# An antibody Fv against a Streptomyces acyl carrier protein

An arginine on a surface loop stands out at this site on a Streptomyces acyl carrier protein, where most of the other charged residues are aspartates and glutamates. The binder was an antibody Fv, changed one residue at a time. All structures were models, and the effect of each change on binding was judged by computation, without measurement.

Target: MTQSLFDQVADELVKAFQVDREDITPDSTLEELGLDSLALMELTVRFEDQTGLELPDTEDARLGTRSTLADITAVLGTVLPSGASGSPIFPHQTQPEGTS

Starting Fv: VH: EVQLQQSGPELVKPGASVKMSCKASGYTFTHHLMHWNKQSHGKSLEWIGYIVPRNGNAGYNHKFKGKATLTVDKSSSTAYMDVRTLTSEDSAVYYCGREHAPVLGYWGQGTTLTVSS VL: DVLMTQTPLSLPVSLGDQASISCRSSQTLLYLFGKSLLEWYLQKPGQSPKLLIYKASNRASGVPDRFSGSGSGTDFTLKISRVEAEDLGVYYCFQGLDYPLTFGGGTKLEIK

Predicted structure:
């Protein structure tokens, strides 16, 4: 079962920035979670590195620390190809084939 | 219901400092930014800054940097603003406001500060 | 800083008139997906400001449908289709996009 893009972003915030998962809602902003523009930049870089895609730099897609996670997720979703569902954006740790 | 209850009016002399409060209820205090605004008599509103209750980090309008200091007490769900080195230009009504990002939808009743010699 | 310019500064009306208030920003307020982070507030005498419109055109909960907001980017308008006595007060536009956050100078809606 594939996670939603929102859940993947939320889990990355937990993993990379040690935010409590229960504090994260679609209406949360990075500022409200105690994160700054450096955290936004790092999240963006991780996304671009994992997908090979660039986020748009137009004014109507500009993210900031005042953006909600729903808004961040929506911008990330605009650059994903149709039919890319099922692939994690931020890879989960998986064991190599053949380990118990 | 979200409620922001501000401390009562203050009458102070020039050169003094004042600390006013904004007590929040009806929501999880650490989940939303708290903003502060100033309104001098007969004038428009000016944004002073915000505070992140989760960690106490604050951001300020450059016009108020060094004049105002924002703090929080998480255990009492209360935001505070200290205004220092008071002059007559600091006489105003001061409002706290909770962000429902990015909208300032909830406002306190205001604290009137009068700086008079 | 984003300058918010409201016109007119004073708007005398008779009850039942249509009213129109303009707000212009010195920089674009365009946000994600074609929305603009422009809000309208009404401050009645002796009261805190109260949110009327957010994201340029969305009415806040409990705001009558005689209030409507329009515009995008740098030019915005608040319209009141039939002014009632409870609508009198000072209207402020506000941009929530860029720090420092800024208000317009206000428009006083008052009886002729």
């Amino acid at each position: 079962m594939t996670q939603s893009l929102f859940d993947q972003v939320a889990d990355e915030l937990v993993k990379a920035f040690q935010v409590d998962r229960e504090d994260i809602t679609p209406d949360s902003t990075l500022e409200e979670l105690g994160l700054d523009s450096l955290a936004l930049m790092e999240l963006t870089v991780r996304f671009e590195d994992q997908t090979g895609l660039e986020l748009p730099d137009t004014e109507d897609a500009r993210l900031g620390t005042r953006s909600t996670l729903a808004d961040i997720t929506a911008v990330l979703g605009t650059v994903l190809p149709s039919g890319a569902s099922g692939s994690p954006i931020f890879p989960h740790q998986t064991q190599p084939e053949g380990t118990s | 219901e979200v409620q922001l209850q501000q401390s009562g009016p203050e009458l102070v002399k020039p050169g003094a400092s004042v600390k006013m409060s904004c007590k929040a209820s009806g929501y999880t205090f650490t989940h939303h930014l708290m903003h502060w605004n100033k309104q001098s008599h007969g004038k428009s509103l000016e944004w002073i800054g915000y505070i992140v209750p989760r960690n106490g980090n604050a951001g300020y309008n450059h016009k108020f940097k060094g004049k105002a200091t924002l703090t929080v007490d998480k255990s009492s769900s209360t935001a505070y603003m200290d205004v220092r080195t008071l002059t007559s230009e600091d006489s105003a009504v001061y409002y706290c406001g909770r962000e429902h990002a990015p909208v300032l939808g909830y406002w306190g009743q205001g604290t009137t500060l009068t700086v008079s010699s | 800083d984003v300058l918010m310019t409201q016109t007119p500064l004073s708007l005398p009306v008779s009850l039942g008139d249509q009213a129109s208030i303009s707000c212009r920003s010195s920089q674009t307020l365009l946000y994600l997906f074609g929305k603009s982070l422009l809000e309208w507030y009404l401050q009645k005498p002796g009261q805190s400001p109260k949110l009327l419109i957010y994201k340029a055109s969305n009415r806040a909960s409990g705001v009558p449908d005689r209030f409507s907001g329009s515009g995008s980017g740098t030019d915005f308008t608040l319209k009141i289709s039939r002014v009632e006595a409870e609508d009198l007060g000072v209207y402020y536009c506000f941009q929530g996009l860029d720090y420092p956050l800024t208000f317009g100078g206000g428009t006083k809606l008052e009886i002729k």

HC and LC mark the binder's heavy and light chains, numbered sequentially along each sequence shown. Each variant was made from the working design, the best one so far, and compared with it.

In the starting model, target R66 formed a salt bridge with HC E99 and hydrogen bonds with LC Y99 and the backbone of LC G96. The heavy chain also met target D23, D27, E31, E32 and L33. CDR-L1 lay against target residues from D60 to V75.

## 1. LC Y99F

LC Y99F appeared to impair binding. The CDR-L3 tyrosine had packed against target E31 and R66 and hydrogen bonded to both. Phenylalanine keeps the ring but lacks the hydroxyl, which suggests that polar contact mattered between these charged residues. The variant could not be placed reliably on the target, so its contacts remained unknown.

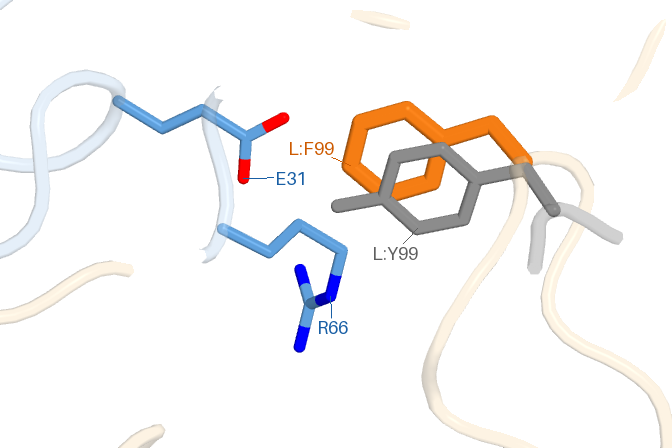
LC Y99F near target E31 and R66, with the old side chain gray, the new one orange and target residues blue. The close-ups each come from a single predicted structure, whose polar contacts are dashed; the text counts only contacts that most of the models share.

## 2. LC L30D

The LC L30D variant was predicted to keep about the same affinity. The CDR-L1 leucine had only grazed target E59 and D60. With aspartate, a backbone hydrogen bond formed to target R62, and HC R54 gained one to the backbone of target E32. LC F33 lost its main-chain bond with target D60. These shifts may have offset one another, and the change was not kept.

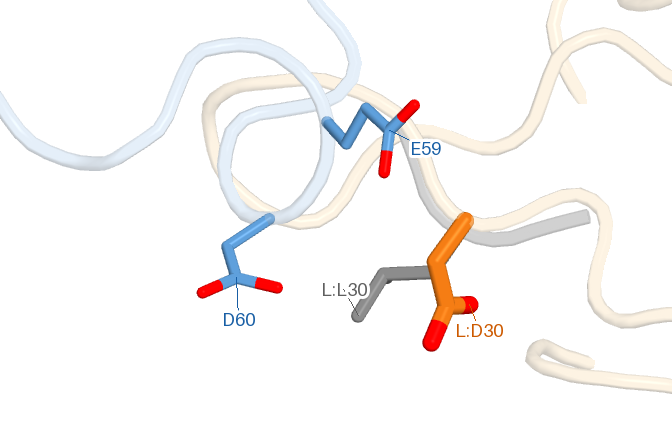
LC L30D with target E59 and D60.

## 3. LC F33N

For LC F33N, the computed effect on binding was negative. This CDR-L1 phenylalanine had rested on target A74 and V75, a nonpolar patch of helix, while its backbone bonded to that of target D60. No dependable model of the new complex emerged. A small, polar asparagine would probably cover that patch poorly.

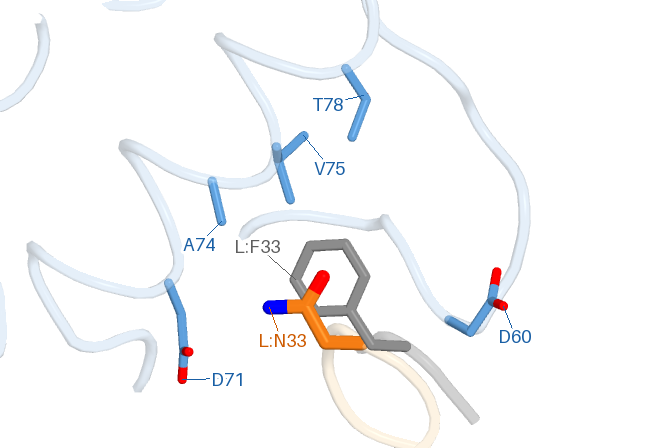
LC F33N with target D60, D71, A74, V75 and T78.

## 4. LC G96A

Checked in silico, LC G96A made little difference. The CDR-L3 glycine had hydrogen bonded to target R66 through its backbone, and alanine did the same. There seemed to be room for a methyl group but no reward for it, so glycine stayed.

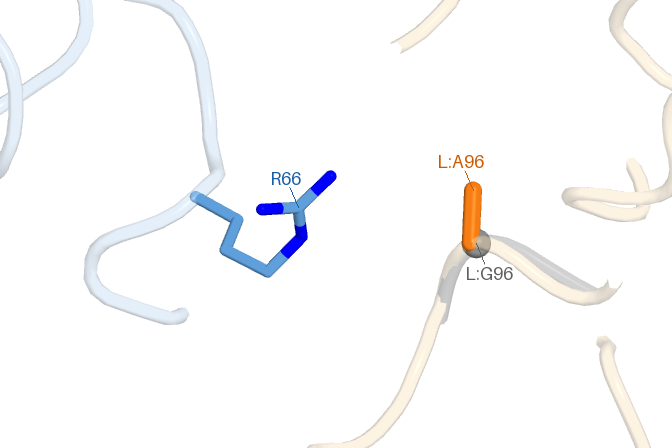
LC G96A beside target R66.

## 5. LC Y99I

With LC Y99I, affinity was expected to fall sharply. Isoleucine offers neither the hydroxyl nor the flat ring that tyrosine had presented to target E31 and R66, and the binding mode became uncertain. The larger penalty than with phenylalanine suggested that the ring contributed as well, plausibly as a broad surface for the arginine to lie against.

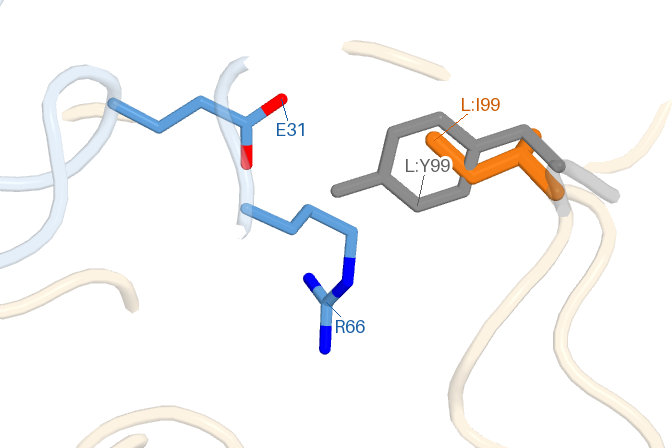
LC Y99I with target E31 and R66.

## 6. LC L30E

LC L30E appeared to leave binding essentially unchanged. Glutamate brushed target R62, where leucine had brushed target E59 and D60. LC L32 lost its packing on target A61, and LC F33 lost its backbone bond to target D60. Neither acid at this position had formed a salt bridge or brought a benefit, and leucine remained.

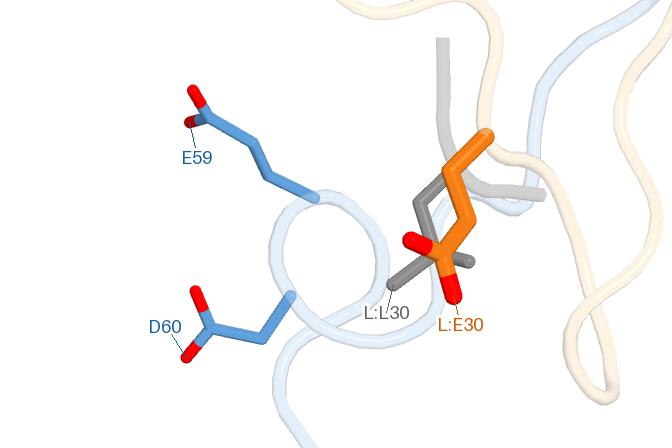
LC L30E with target E59 and D60.

## 7. HC P102R

The HC P102R variant gained predicted affinity. Proline in CDR-H3 had scarcely reached target R66, whereas arginine packed against it. This brought like charges together, but guanidinium groups can stack, and nearby acids such as HC E99 may have eased the repulsion.

Hydrogen bonds also appeared from HC Y50 to target E31, from HC R54 to the backbone of target E32, and from HC H100 to target D27. LC L32 left target A61, and LC F33 lost its backbone bond to target D60. The gain may therefore have involved a wider adjustment of the interface. This variant became the working design.

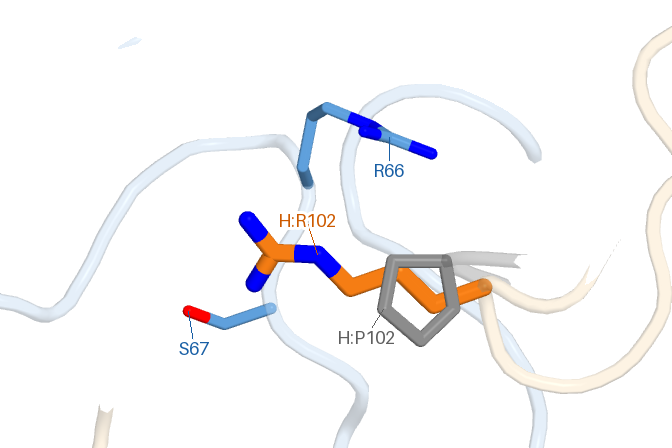
HC P102R with target R66 and S67.

## 8. HC Y50L

The computed effect of HC Y50L on binding was strongly negative. In the working design, this CDR-H2 tyrosine had hydrogen bonded to target E31, which a leucine side chain cannot do. The variant yielded no trustworthy placement, so the loss of that bond could not be separated from the loss of the ring.

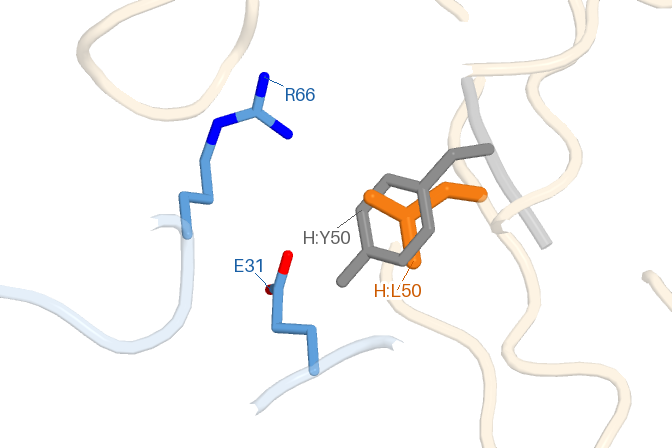
HC Y50L with target E31 and R66.

## 9. HC L33M

In silico, HC L33M looked like a step down. Methionine reproduced the contacts of the CDR-H1 leucine, packing on target E31 and E32 and bonding to E32 through its backbone. Nearby, HC R54 lost its packing on target D23 and moved its hydrogen bond from the backbone of target E32 to that of target L33. The branched, less flexible leucine may have held this region in better order. It was retained.

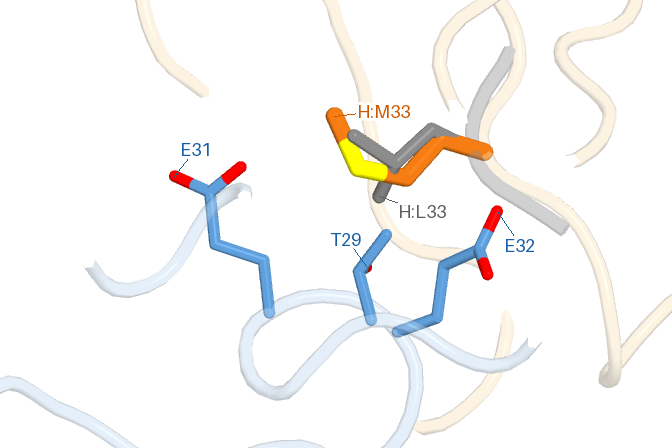
HC L33M with target T29, E31 and E32.

## 10. HC G105A

With HC G105A, affinity was expected to rise. Neither residue at this CDR-H3 position made steady contact with the target. Elsewhere, HC H100 lost its hydrogen bond to target D27 and LC F33 lost packing on target E59, so the contacts did not explain the gain. Alanine restricts a backbone more than glycine does and may have steadied the loop. The change joined HC P102R in the working design.

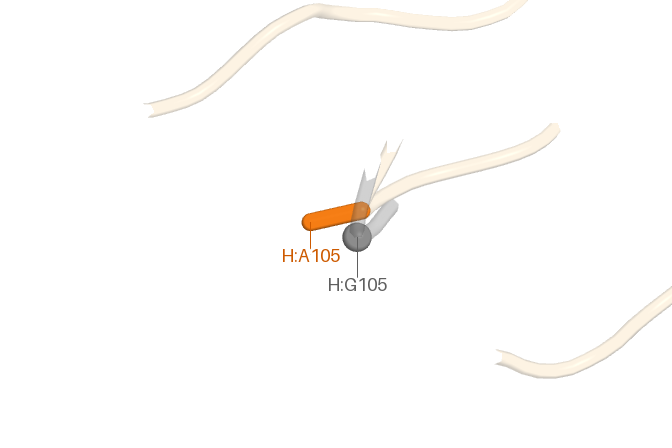
HC G105A, with no target residue close enough to be drawn.

## 11. LC G96W

LC G96W appeared to impair binding severely. Glycine had let the backbone bond to target R66, and with tryptophan the complex could no longer be modelled with confidence. Since alanine had been tolerated, the likely problem was the bulk of the indole so near the arginine.

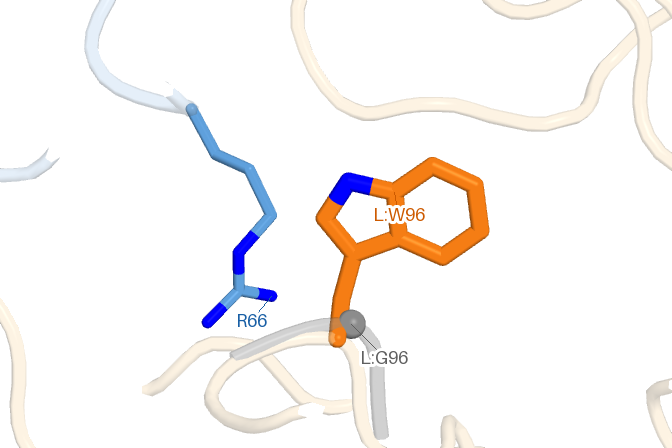
LC G96W beside target R66.

## 12. LC Y31H

The LC Y31H variant lost much of its predicted affinity. The CDR-L1 tyrosine had packed on target R62 and D71 and hydrogen bonded to target S67 and D71. Histidine is also aromatic and polar, but its shorter reach probably could not span the same partners. The variant's placement was too uncertain to confirm this.

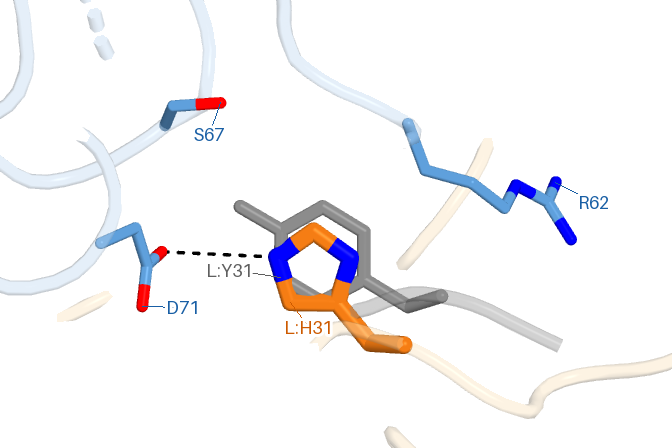
LC Y31H with target R62, S67 and D71.

## 13. LC Y99W

Against the working design, LC Y99W was computed to weaken binding. Tryptophan still packed on target R66, but it lost tyrosine's hydrogen bonds to target E31 and R66 and its packing on E31. HC Y50 took up packing on that glutamate as HC L33 gave it up. Together with the phenylalanine and isoleucine results, this suggested that the position needed both a ring and a well-placed hydroxyl.

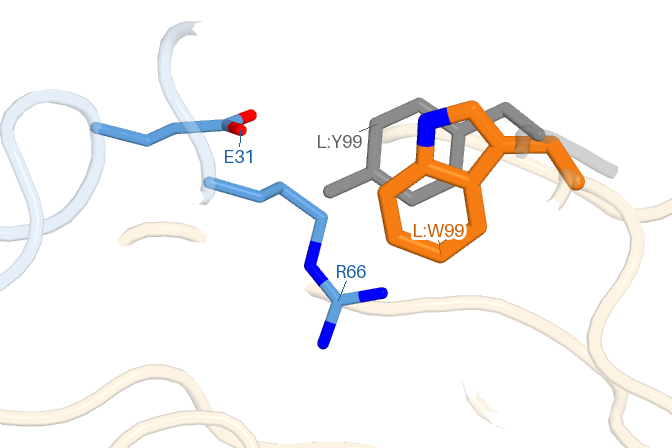
LC Y99W with target E31 and R66.

## 14. LC G96D

Checked in silico, LC G96D looked like an improvement. Aspartate preserved the backbone hydrogen bond to target R66, and no new contact appeared. A modest side chain with a negative charge could suit the neighborhood of target R66 and HC R102, although no salt bridge to the target was seen. That reading would fit both the indifference to alanine and the penalty for tryptophan. The change was carried forward.

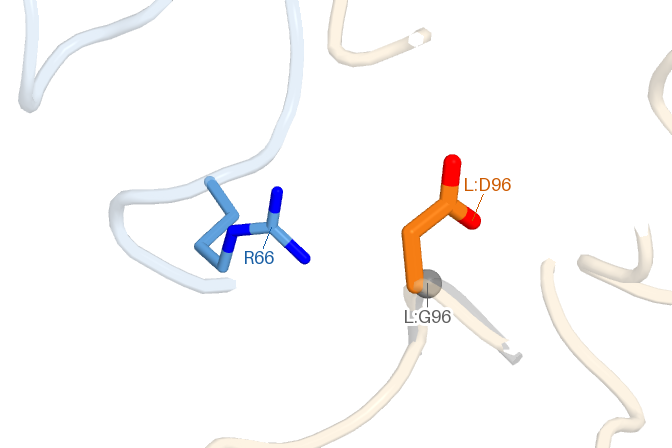
LC G96D beside target R66.

## 15. HC Y50L

With HC Y50L, now made in a design carrying HC G105A and LC G96D, affinity was expected to decrease. Here the tyrosine only skimmed target E31, and leucine lightly touched target E31 and R66. LC Y99 lost its packing on target E31, hinting that HC Y50 helped to support that contact. The penalty was smaller than before, perhaps because there was no hydrogen bond to lose. Tyrosine stayed.

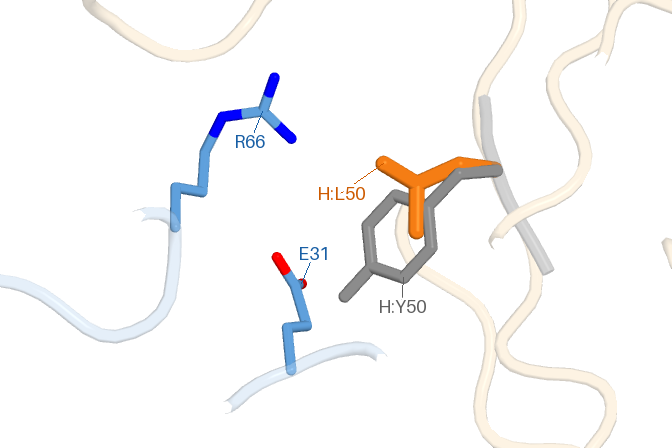
HC Y50L in the updated design, with target E31 and R66.

## 16. HC R102L

HC R102L appeared to weaken binding greatly. Leucine still packed on target R66 and removed the close approach of two positive charges, yet the variant fared far worse. Packing alone thus seemed insufficient. Arginine's reach, its flat guanidinium group or its charge on a largely acidic target may have mattered, but the contacts did not distinguish among these. Arginine was kept.

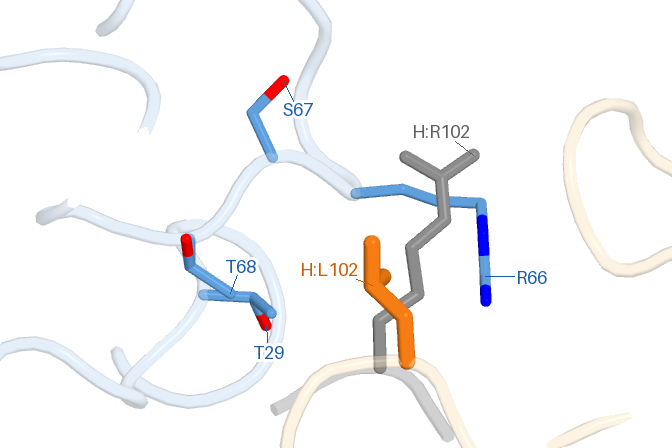
HC R102L with target T29, R66, S67 and T68.

## 17. HC T30I

The HC T30I variant was predicted to hold roughly the same affinity. Both threonine and isoleucine made only glancing contact with target E32. This CDR-H1 position at the rim seemed indifferent to the loss of a hydroxyl, and the change was not adopted.

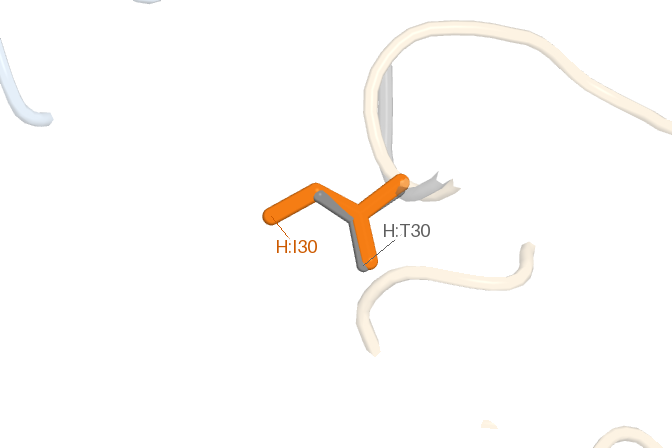
HC T30I, with the old binder laid onto the new pose and no target residue close enough to be drawn.

## What the target wants from a binder

The best design combined HC P102R + HC G105A + LC G96D. It was predicted to bind far better than the starting Fv, and its interface was modelled with confidence.

Final Fv: VH: EVQLQQSGPELVKPGASVKMSCKASGYTFTHHLMHWNKQSHGKSLEWIGYIVPRNGNAGYNHKFKGKATLTVDKSSSTAYMDVRTLTSEDSAVYYCGREHARVLAYWGQGTTLTVSS VL: DVLMTQTPLSLPVSLGDQASISCRSSQTLLYLFGKSLLEWYLQKPGQSPKLLIYKASNRASGVPDRFSGSGSGTDFTLKISRVEAEDLGVYYCFQDLDYPLTFGGGTKLEIK

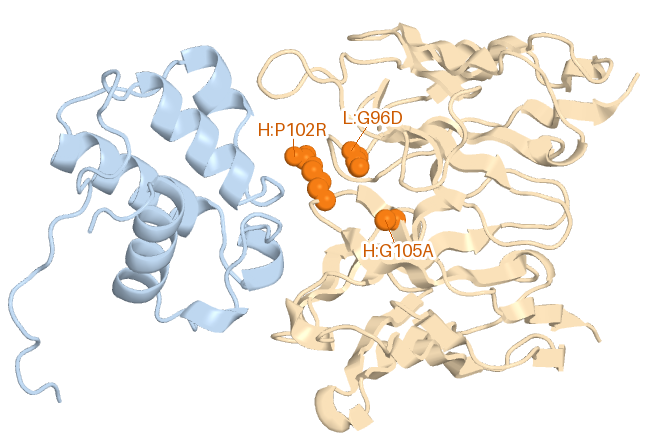
The whole final complex, with the target pale blue, the binder pale orange and side chains that differ from the start as orange spheres.

The predictions favored surrounding target R66 with complementary partners: tyrosine at LC 99 to link it with target E31, arginine at HC 102 to pack against it, and aspartate at LC 96, whose backbone bonded to it. Alanine was preferred to glycine at HC 105, away from direct contact.

On the light-chain side, they favored tyrosine at LC 31 for target S67 and D71, and a large nonpolar ring at LC 33 for target A74, V75 and T78. Around target E31 and E32, they favored HC L33 and HC Y50. The salt bridges from HC E99 to target R66 and from HC R54 to target D23 persisted, as did the broad packing of LC L32, but these positions were never varied.

The predictions argued against replacing these tyrosines, even with another aromatic at LC 31 or LC 99. They also disfavored tryptophan at LC 96, asparagine at LC 33, methionine at HC 33 and leucine at HC 102, where relieving an apparent charge conflict proved costly in the model. LC 30 and HC 30 tolerated the changes tried but offered no predicted gain.